Mutating an antibody Fv against a DUF7718 protein

The target is a DUF7718 domain-containing protein from unclassified Spirochaetota: MSKRKGLIVPERDFIIFINEMTRLFVYFNYNKTELLNFVVKLEIYFMNKWTEIERYDCYHSVVHKDILNKKGEKIRTVSYPLVDQKSGVNFAINDFRENHEIYIWRFLNEKQ

The starting Fv, with VH and VL each numbered sequentially: VH: EVQLVQSGAEVKKPGASVKVSCKASGYNFNEYFIYWVRQAPGQGLEWIGEIFPLLNFTNFNEKFKSRATLTVDTSTSTAYLELSSLRSEDTAVYYCARENPESYWGQGTLVTVSS VL: DIQMTQSPSSLSASVGDRVTITCKASQNIKKKLAWFQQKPGKAPKGLIYSADKLQSGVPSRFSGSGSGTDFTLTISSLQPEDFATYYCQQSYSAPMTFGQGTKVEIK

Predicted structure:
């Protein structure tokens, strides 16, 4: 839980394993009844470390997904302006649960 | 001041469903995860799953995912666990708890499954 | 699933003793570990969160330490009301598993 003098901003994170080599990192940052930000990362165990390949967040009040290359650089951003922010975490988790094999294949075949 | 008050004991037959309630007070219900844990007689603690009322987000132990449903009613600050297709091994005390970071627990609900 | 293994499974101690209980995780869980006390017929009670932070209202004789895979709960001077079963729980990864418990009994 993150805390600063005069401001308490609740947060929570945890891991959901899809399988031994594939997991989701889930993070919430919220204030009272308002979600401030969330992050959902798709990670794979690659070259002896957990490697982020795609991530959702709702920075600037729009749900979007960043797609990364093997260097950890953002190569593409997909915006989902019609996805409600409160629904965004469930949307992100469902996307990664259903489509992680496609995203892993894409990552492994990306040049650079 | 944080209180979680659970519904009363239940006796069920195999194949039935049970719905346990957990009424919260003394804090802002939407700001905290509610999780559910069970304890079979003489046994340890087993995590079932959790719900975040703000987002209606749920996260389950895969063992229970096909049979367990977690819901909330924010107007009454009440969380619910429904467990279907009950078996005798589901006999346990079921607890709700609020956490993050400090934990507060309900008094427990005994569910007995017998033919 | 992350396995949480407690040691010992049980111990006998006298009032005033220093008691140490350990909890080992099957993989690195950082500091995402909590300790609970449970007395017969009662709900668990939170003692320690985030490995080493004392929950409000818990006596200062309880302390926690550790990070990664190895964690310790210490009771510096055992009191009559401390005879109970103690559990650790990780919150790093679902399912948020508990240790098997450590029963602290009167000698």
């Amino acid at each position: 839980m993150s805390k600063r003098k005069g401001l308490i901003v609740p947060e929570r994170d945890f891991i959901i394993f899809i399988n031994e080599m594939t997991r989701l990192f889930v993070y919430f940052n919220y204030n009272k009844t308002e979600l401030l930000n969330f992050v959902v990362k798709l990670e794979i165990y690659f070259m002896n470390k957990w490697t982020e390949i795609e991530r959702y967040d709702c920075y600037h009040s729009v749900v979007h997904k960043d797609i990364l290359n093997k260097k950890g650089e953002k190569i593409r951003t997909v915006s989902y302006p019609l996805v409600d922010q409160k629904s965004g975490v469930n949307f992100a988790i469902n996307d990664f649960r259903e489509n992680h094999e496609i995203y892993i294949w894409r990552f492994l075949n990306e040049k650079q | 001041e944080v209180q979680l008050v659970q519904s009363g004991a239940e006796v069920k037959k195999p194949g039935a469903s049970v719905k346990v309630s957990c009424k919260a007070s003394g804090y802002n219900f939407n700001e905290y995860f509610i999780y559910w844990v069970r304890q079979a007689p003489g046994q340890g603690l087993e995590w079932i799953g959790e719900i975040f009322p703000l987002l209606n987000f749920t996260n389950f132990n895969e063992k229970f995912k096909s049979r367990a449903t977690l819901t909330v009613d924010t107007s009454t600050s009440t969380a619910y666990l429904e467990l279907s297709s009950l078996r005798s091994e589901d006999t346990a005390v079921y607890y709700c708890a609020r956490e993050n970071p400090e934990s507060y627990w309900g008094q427990g609900t005994l569910v007995t499954v017998s033919s | 699933d992350i396995q949480m293994t407690q040691s010992p499974s049980s111990l006998s101690a006298s009032v005033g003793d220093r008691v140490t209980i350990t909890c080992k995780a099957s993989q690195n869980i950082k500091k995402k570990l909590a300790w609970f006390q449970q007395k017969p017929g009662k709900a668990p009670k939170g003692l320690i969160y985030s490995a080493d932070k004392l929950q409000s209202g818990v006596p200062s004789r309880f302390s926690g330490s550790g990070s990664g895979t190895d964690f310790t709960l210490t009771i510096s001077s055992l009191q009559p009301e401390d005879f109970a079963t103690y559990y650790c729980q990780q919150s790093y990864s679902a399912p948020m598993t508990f240790g098997q418990g450590t029963k602290v009994e009167i000698k």

All structures and effects on binding described here are computed predictions, not measurements.

The first design changes P to V at VH position 101, and predicted binding is unchanged. The proline touches target M1, while the valine finds no steady partner, so that contact looks dispensable. VH Y35 gains a hydrogen bond to target R12, but the starting Fv remains the incumbent.

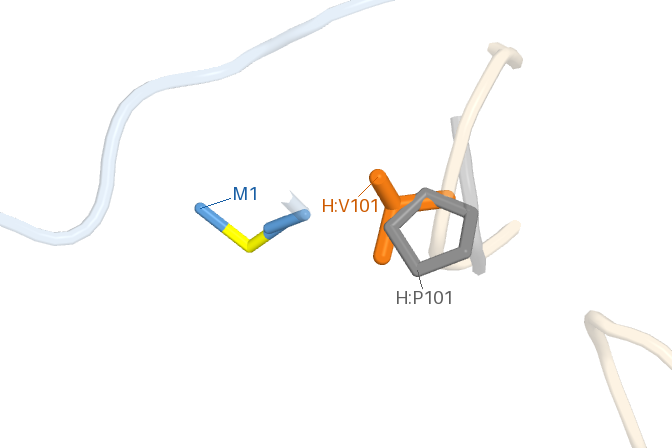
VH P to V at position 101 near target M1, with the old side chain gray, the new one orange and target residues blue. Only one of the repeated predictions is pictured each time, with dashes for its possible hydrogen bonds; the text counts only contacts that most of the models share.

Pairing N to S at VH position 30 with E to R at VH position 50 ranks far worse. The serine gives up only a glancing contact with target T33. The arginine lies against target F14, but replaces a salt bridge to target R12 with a like charge, the likelier culprit of the two.

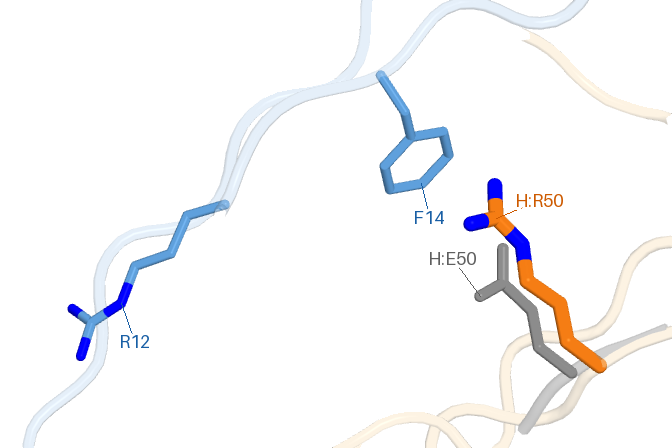
VH E to R at position 50, with target R12 and F14.

E to I at VH position 99, in CDR-H3, is predicted to be helpful. The glutamate has no steady contact, whereas isoleucine rests against target R12, perhaps exploiting the nonpolar stem of the arginine. This design becomes the incumbent.

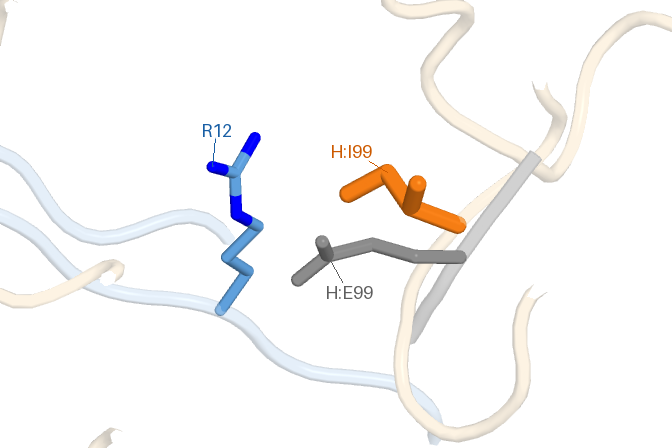
VH E to I at position 99, with target R12.

With M to F at VL position 96, in CDR-L3, predicted binding is improved, and the mutation is kept. Both side chains touch target F14, so the contacts alone don't explain the gain. A rigid ring may fit against F14 better than a flexible methionine.

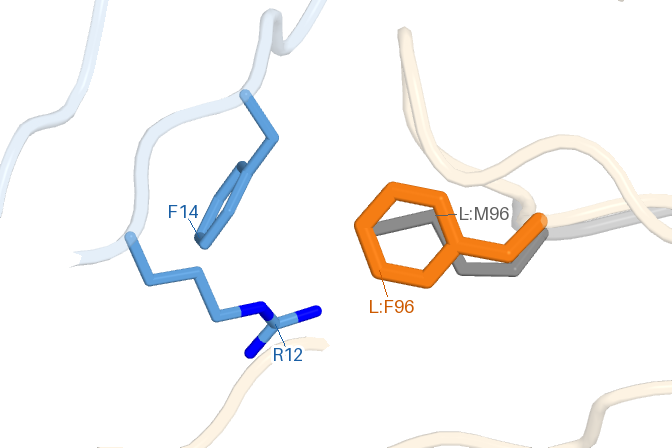
VL M to F at position 96, with target R12 and F14.

F to L at VH position 57, in CDR-H2, is expected to hurt. The phenylalanine spans a hydrophobic patch of target F14, F28, V89 and I93, and the smaller leucine reaches only F28 and V89. VH E62 also loses a salt bridge to target R97. The phenylalanine stays.

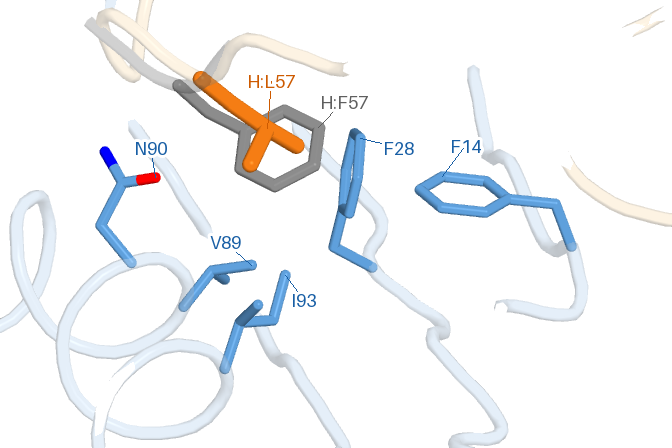
VH F to L at position 57, with target F14, F28, V89, N90 and I93.

A design with F to G at VL position 96 underperforms badly in silico. Glycine has no side chain to offer target F14. The losses spread, too: VH E50 drops its salt bridge to target R12, and VH F57 leaves target F28.

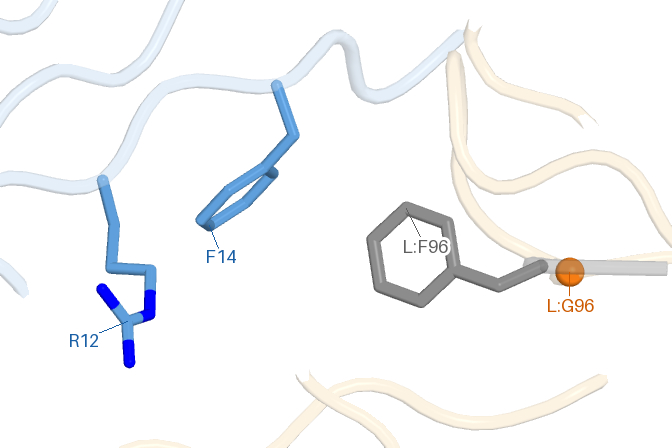
VL F to G at position 96, with target R12 and F14.

F to S at the same VL position also ranks far worse. Serine likewise misses target F14, and the same VH E50 and VH F57 contacts vanish. In this incumbent, the ring seems to support its neighbors as well as touching the target.

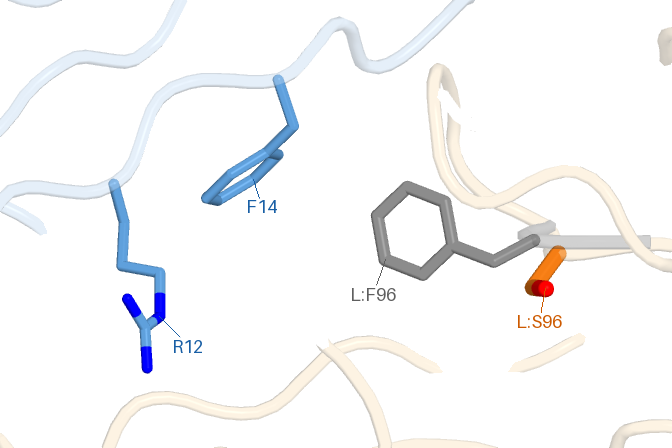
VL F to S at position 96, with target R12 and F14.

The next design combines VH F to L at position 57 and I to D at position 99 with VL K to G at position 30 and F to S at position 96. It outperforms the incumbent in silico, and all four mutations carry forward. VH D99 turns a by now faint contact with target R12 into a salt bridge, while VH E50 loses its own. VH L57 gives up target I93 but holds F14, F28 and V89, and neither new VL residue makes steady contact.

The leucine and serine each ranked worse alone, so context matters. Aspartate may compensate by taking over the pairing with target R12, though its contribution is not isolated.

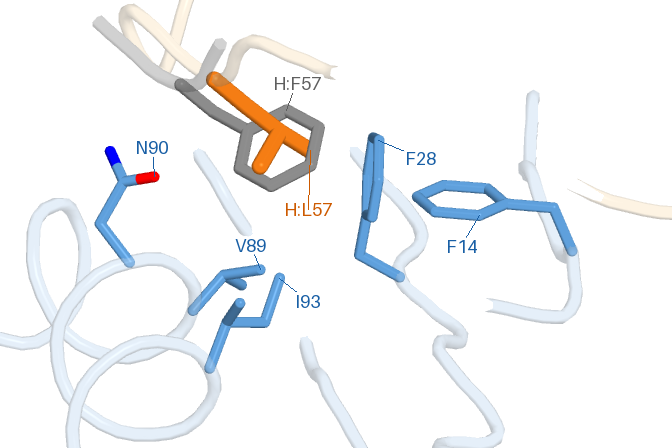
VH F to L at position 57, with target F14, F28, V89, N90 and I93.

Together, T to K at VH position 58 and P to S at VL position 95 are expected to help, and both join the incumbent. Neither position steadily touches the target, before or after. Their neighbors do: VH N59 now meets target F14, and VL A94 meets target F14 and I16. The loops may be settling differently, through either mutation or both.

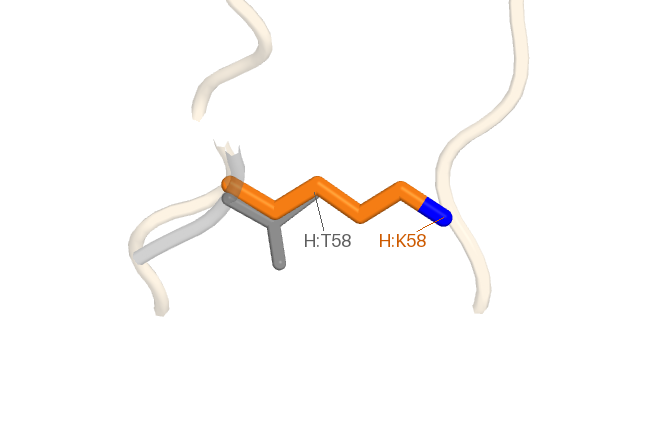
VH T to K at position 58, with no target residue close enough to draw.

Another design takes VH E to W at position 31 and L to F at position 54, plus VL Y to F at position 92 and A to W at position 94. Predicted binding is sharply reduced. VH W31 lacks the glutamate's hydrogen bonds with target R12 and K32, and VH F54 keeps target K86 but loses Y30 and T33. Both VL positions retain their backbone hydrogen bonds to target I15, which points tentatively to the bulkier VH residues.

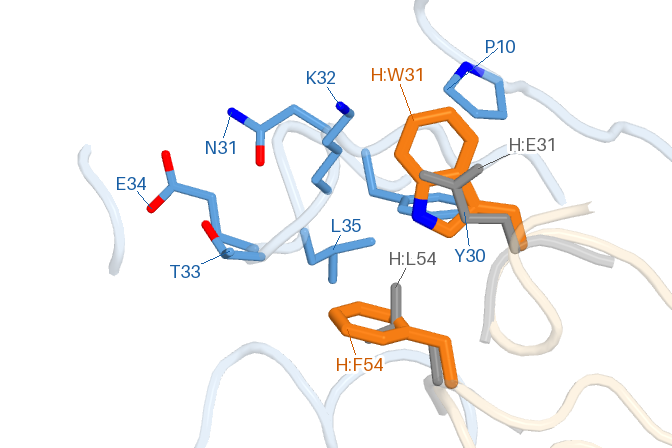
VH E to W at position 31 and L to F at position 54, with target P10, Y30, N31, K32, T33, E34 and L35.

In VH, combining F to V at position 52, N to E at position 56, L to K at position 57 and D to E at position 99 is predicted to be very harmful. Each gives something up. VH V52 no longer reaches target R12, and VH E56 loses a backbone hydrogen bond to target N90. VH K57 brings a charge to the hydrophobic patch and keeps only target F28. VH E99, though still acidic, forms no salt bridge.

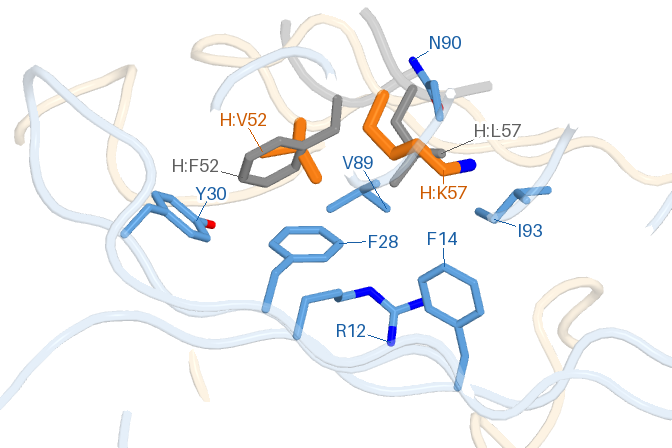
VH L to K at position 57 and F to V at position 52, with target R12, F14, F28, Y30, V89, N90 and I93.

F to R at VH position 52 with L to M at VH position 55 ranks much worse. The phenylalanine touches target R12, F28 and Y30, but arginine keeps only Y30, plausibly because its charge is unwelcome near R12. The methionine trades target L35 and K86 for Y30, so it may share the blame.

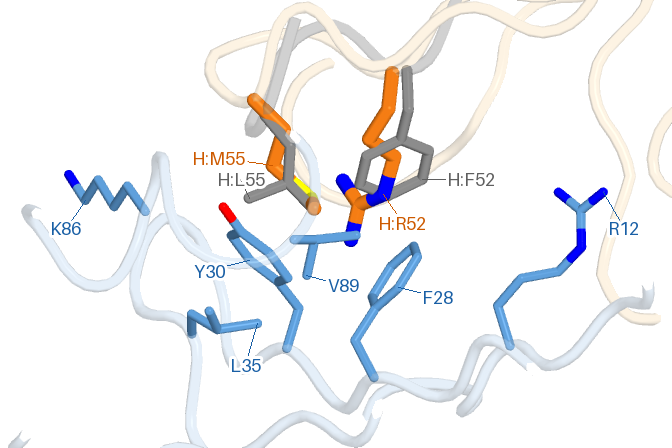
VH L to M at position 55 and F to R at position 52, with target R12, F28, Y30, L35, K86 and V89.

When F to M at VH position 33 accompanies S to D at VL position 93, predicted binding is reduced. The methionine keeps target R12 but loses the ring contact with target F28. The aspartate adds target I15 to an existing F17 contact, though these nonpolar residues offer its charge no partner. Either change could be responsible.

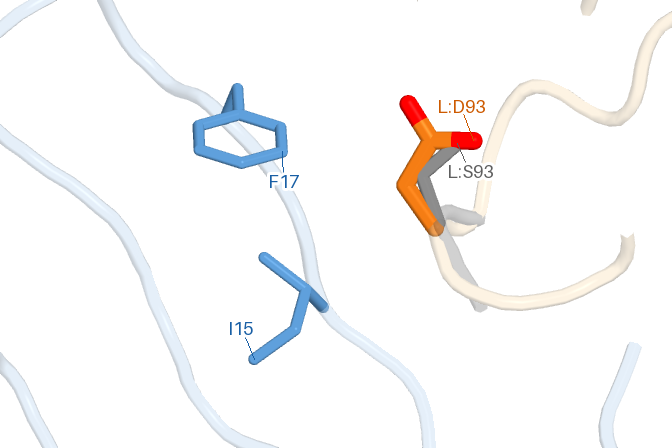
VL S to D at position 93, with target I15 and F17.

E to D at VH position 31 plus L to P at VH position 57 is expected to hurt considerably. The shorter acid loses hydrogen bonds with target R12 and K32. Proline abandons the hydrophobic patch, merely grazes target N90, and may distort CDR-H2. The salt bridge from VH D99 to target R12 disappears as well.

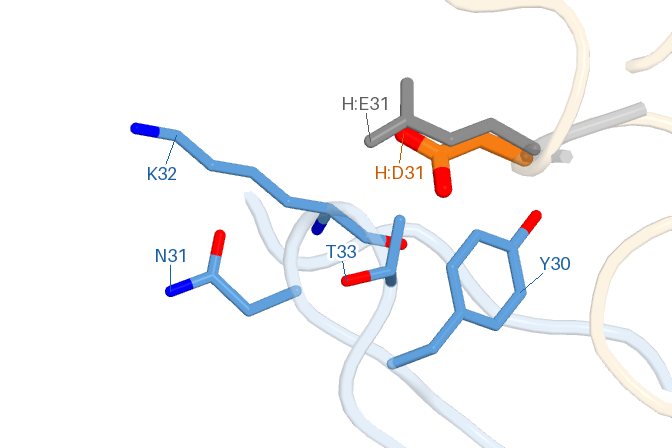
VH E to D at position 31, with target Y30, N31, K32 and T33.

A further design joins VH L to D at position 54 and D to E at position 99 with VL K to T at position 32 and Y to F at position 92. It ranks far worse, and the Fv shifts on the target. VH D54 gains a salt bridge to target K86 and a hydrogen bond to target Y30, and VL F92 adds target F17. These gains apparently cannot offset the losses: VH E99 again misses target R12, and VL T32 forfeits the lysine's salt bridge and hydrogen bond with target D13.

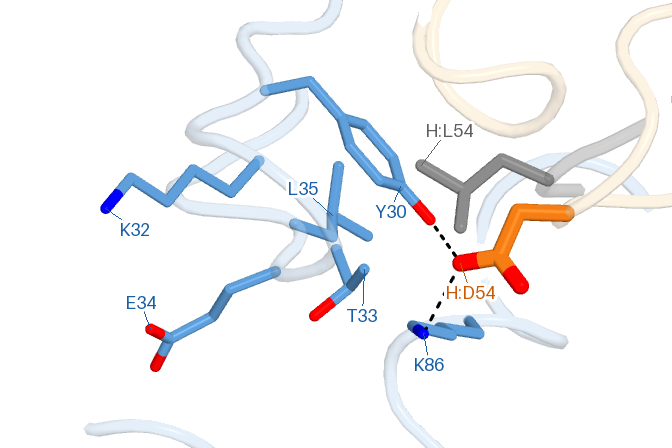
VH L to D at position 54, with target Y30, K32, T33, E34, L35 and K86.

Changing L back to F at VH position 57 is predicted to be very harmful. The ring regains target I93 but loses F28, while VH E31 and VH F52 lose contacts with target R12. Phenylalanine was the favored residue in an earlier incumbent, so the best size here seems to depend on the surrounding mutations.

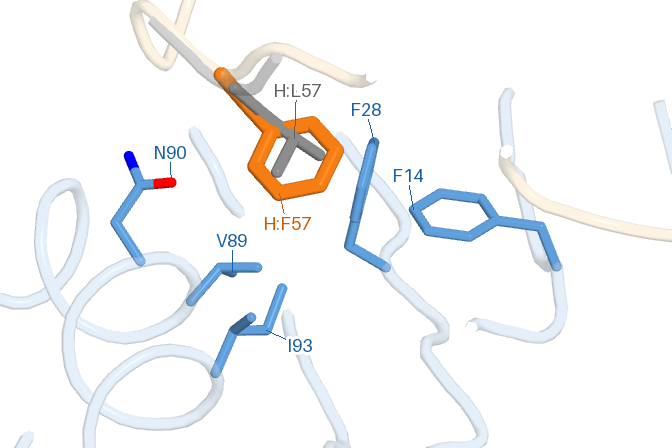
VH L to F at position 57, with target F14, F28, V89, N90 and I93.

Q to W at VL position 27, in CDR-L1, is predicted to be harmless. Tryptophan keeps the contact with target F17 and adds target W50, yet the design ranks about the same, and the glutamine stays. An extra contact need not bring a gain.

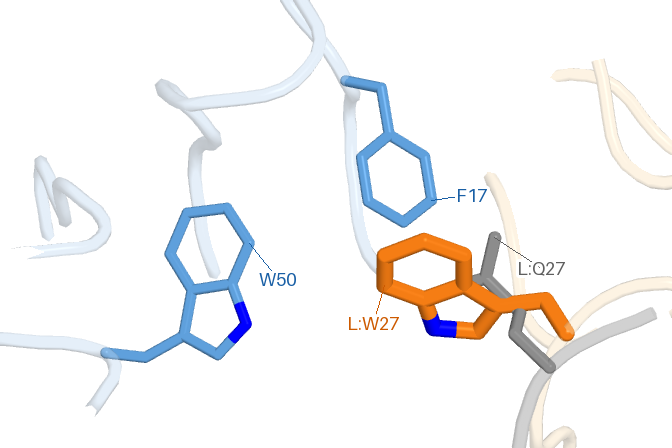
VL Q to W at position 27, with target F17 and W50.

The best design overall is the incumbent that emerged from the VH position 58 and VL position 95 mutations. It carries VH L57, K58 and D99 with VL G30, S95 and S96, ranks far better than the start, and has a confidently predicted interface.

Its sequence is: VH: EVQLVQSGAEVKKPGASVKVSCKASGYNFNEYFIYWVRQAPGQGLEWIGEIFPLLNLKNFNEKFKSRATLTVDTSTSTAYLELSSLRSEDTAVYYCARDNPESYWGQGTLVTVSS VL: DIQMTQSPSSLSASVGDRVTITCKASQNIGKKLAWFQQKPGKAPKGLIYSADKLQSGVPSRFSGSGSGTDFTLTISSLQPEDFATYYCQQSYSASSTFGQGTKVEIK

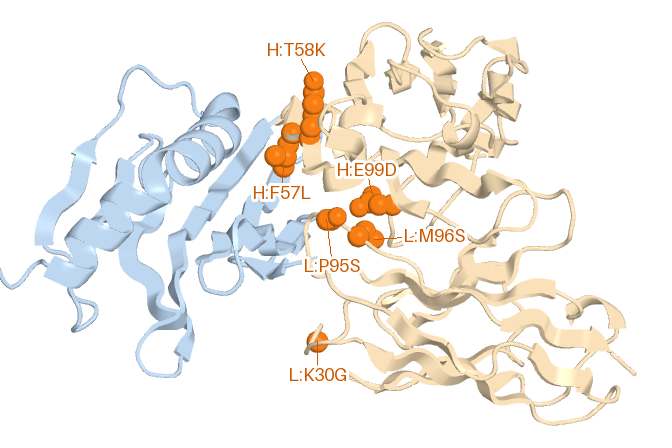
The final complex, with the target pale blue, the binder pale orange and side chains that differ from the start as orange spheres.

For this target, the predictions favor a hydrophobic face with well-placed charges beside it. Aromatic rings at VH positions 33 and 52 meet target R12 and F28. Leucines at VH positions 54, 55 and 57 together cover target F14, F28, Y30, L35 and V89. Target R12 is best served by an acid that reaches it, here aspartate at VH position 99, and target D13 pairs with VL K32. Backbone hydrogen bonds complete the interface, from VH E31 to target R12, Y30 and K32, and from VL Y92 and A94 to target I15.

The predictions disfavor positive charge near target R12, lysine or proline at VH position 57, and glutamate in place of VH D99, although these lessons come largely from combined mutations. Side-chain size is best chosen in context: phenylalanines at VH position 57 and VL position 96 are favored alongside VH I99, while leucine and serine serve in the best design, alongside VH D99.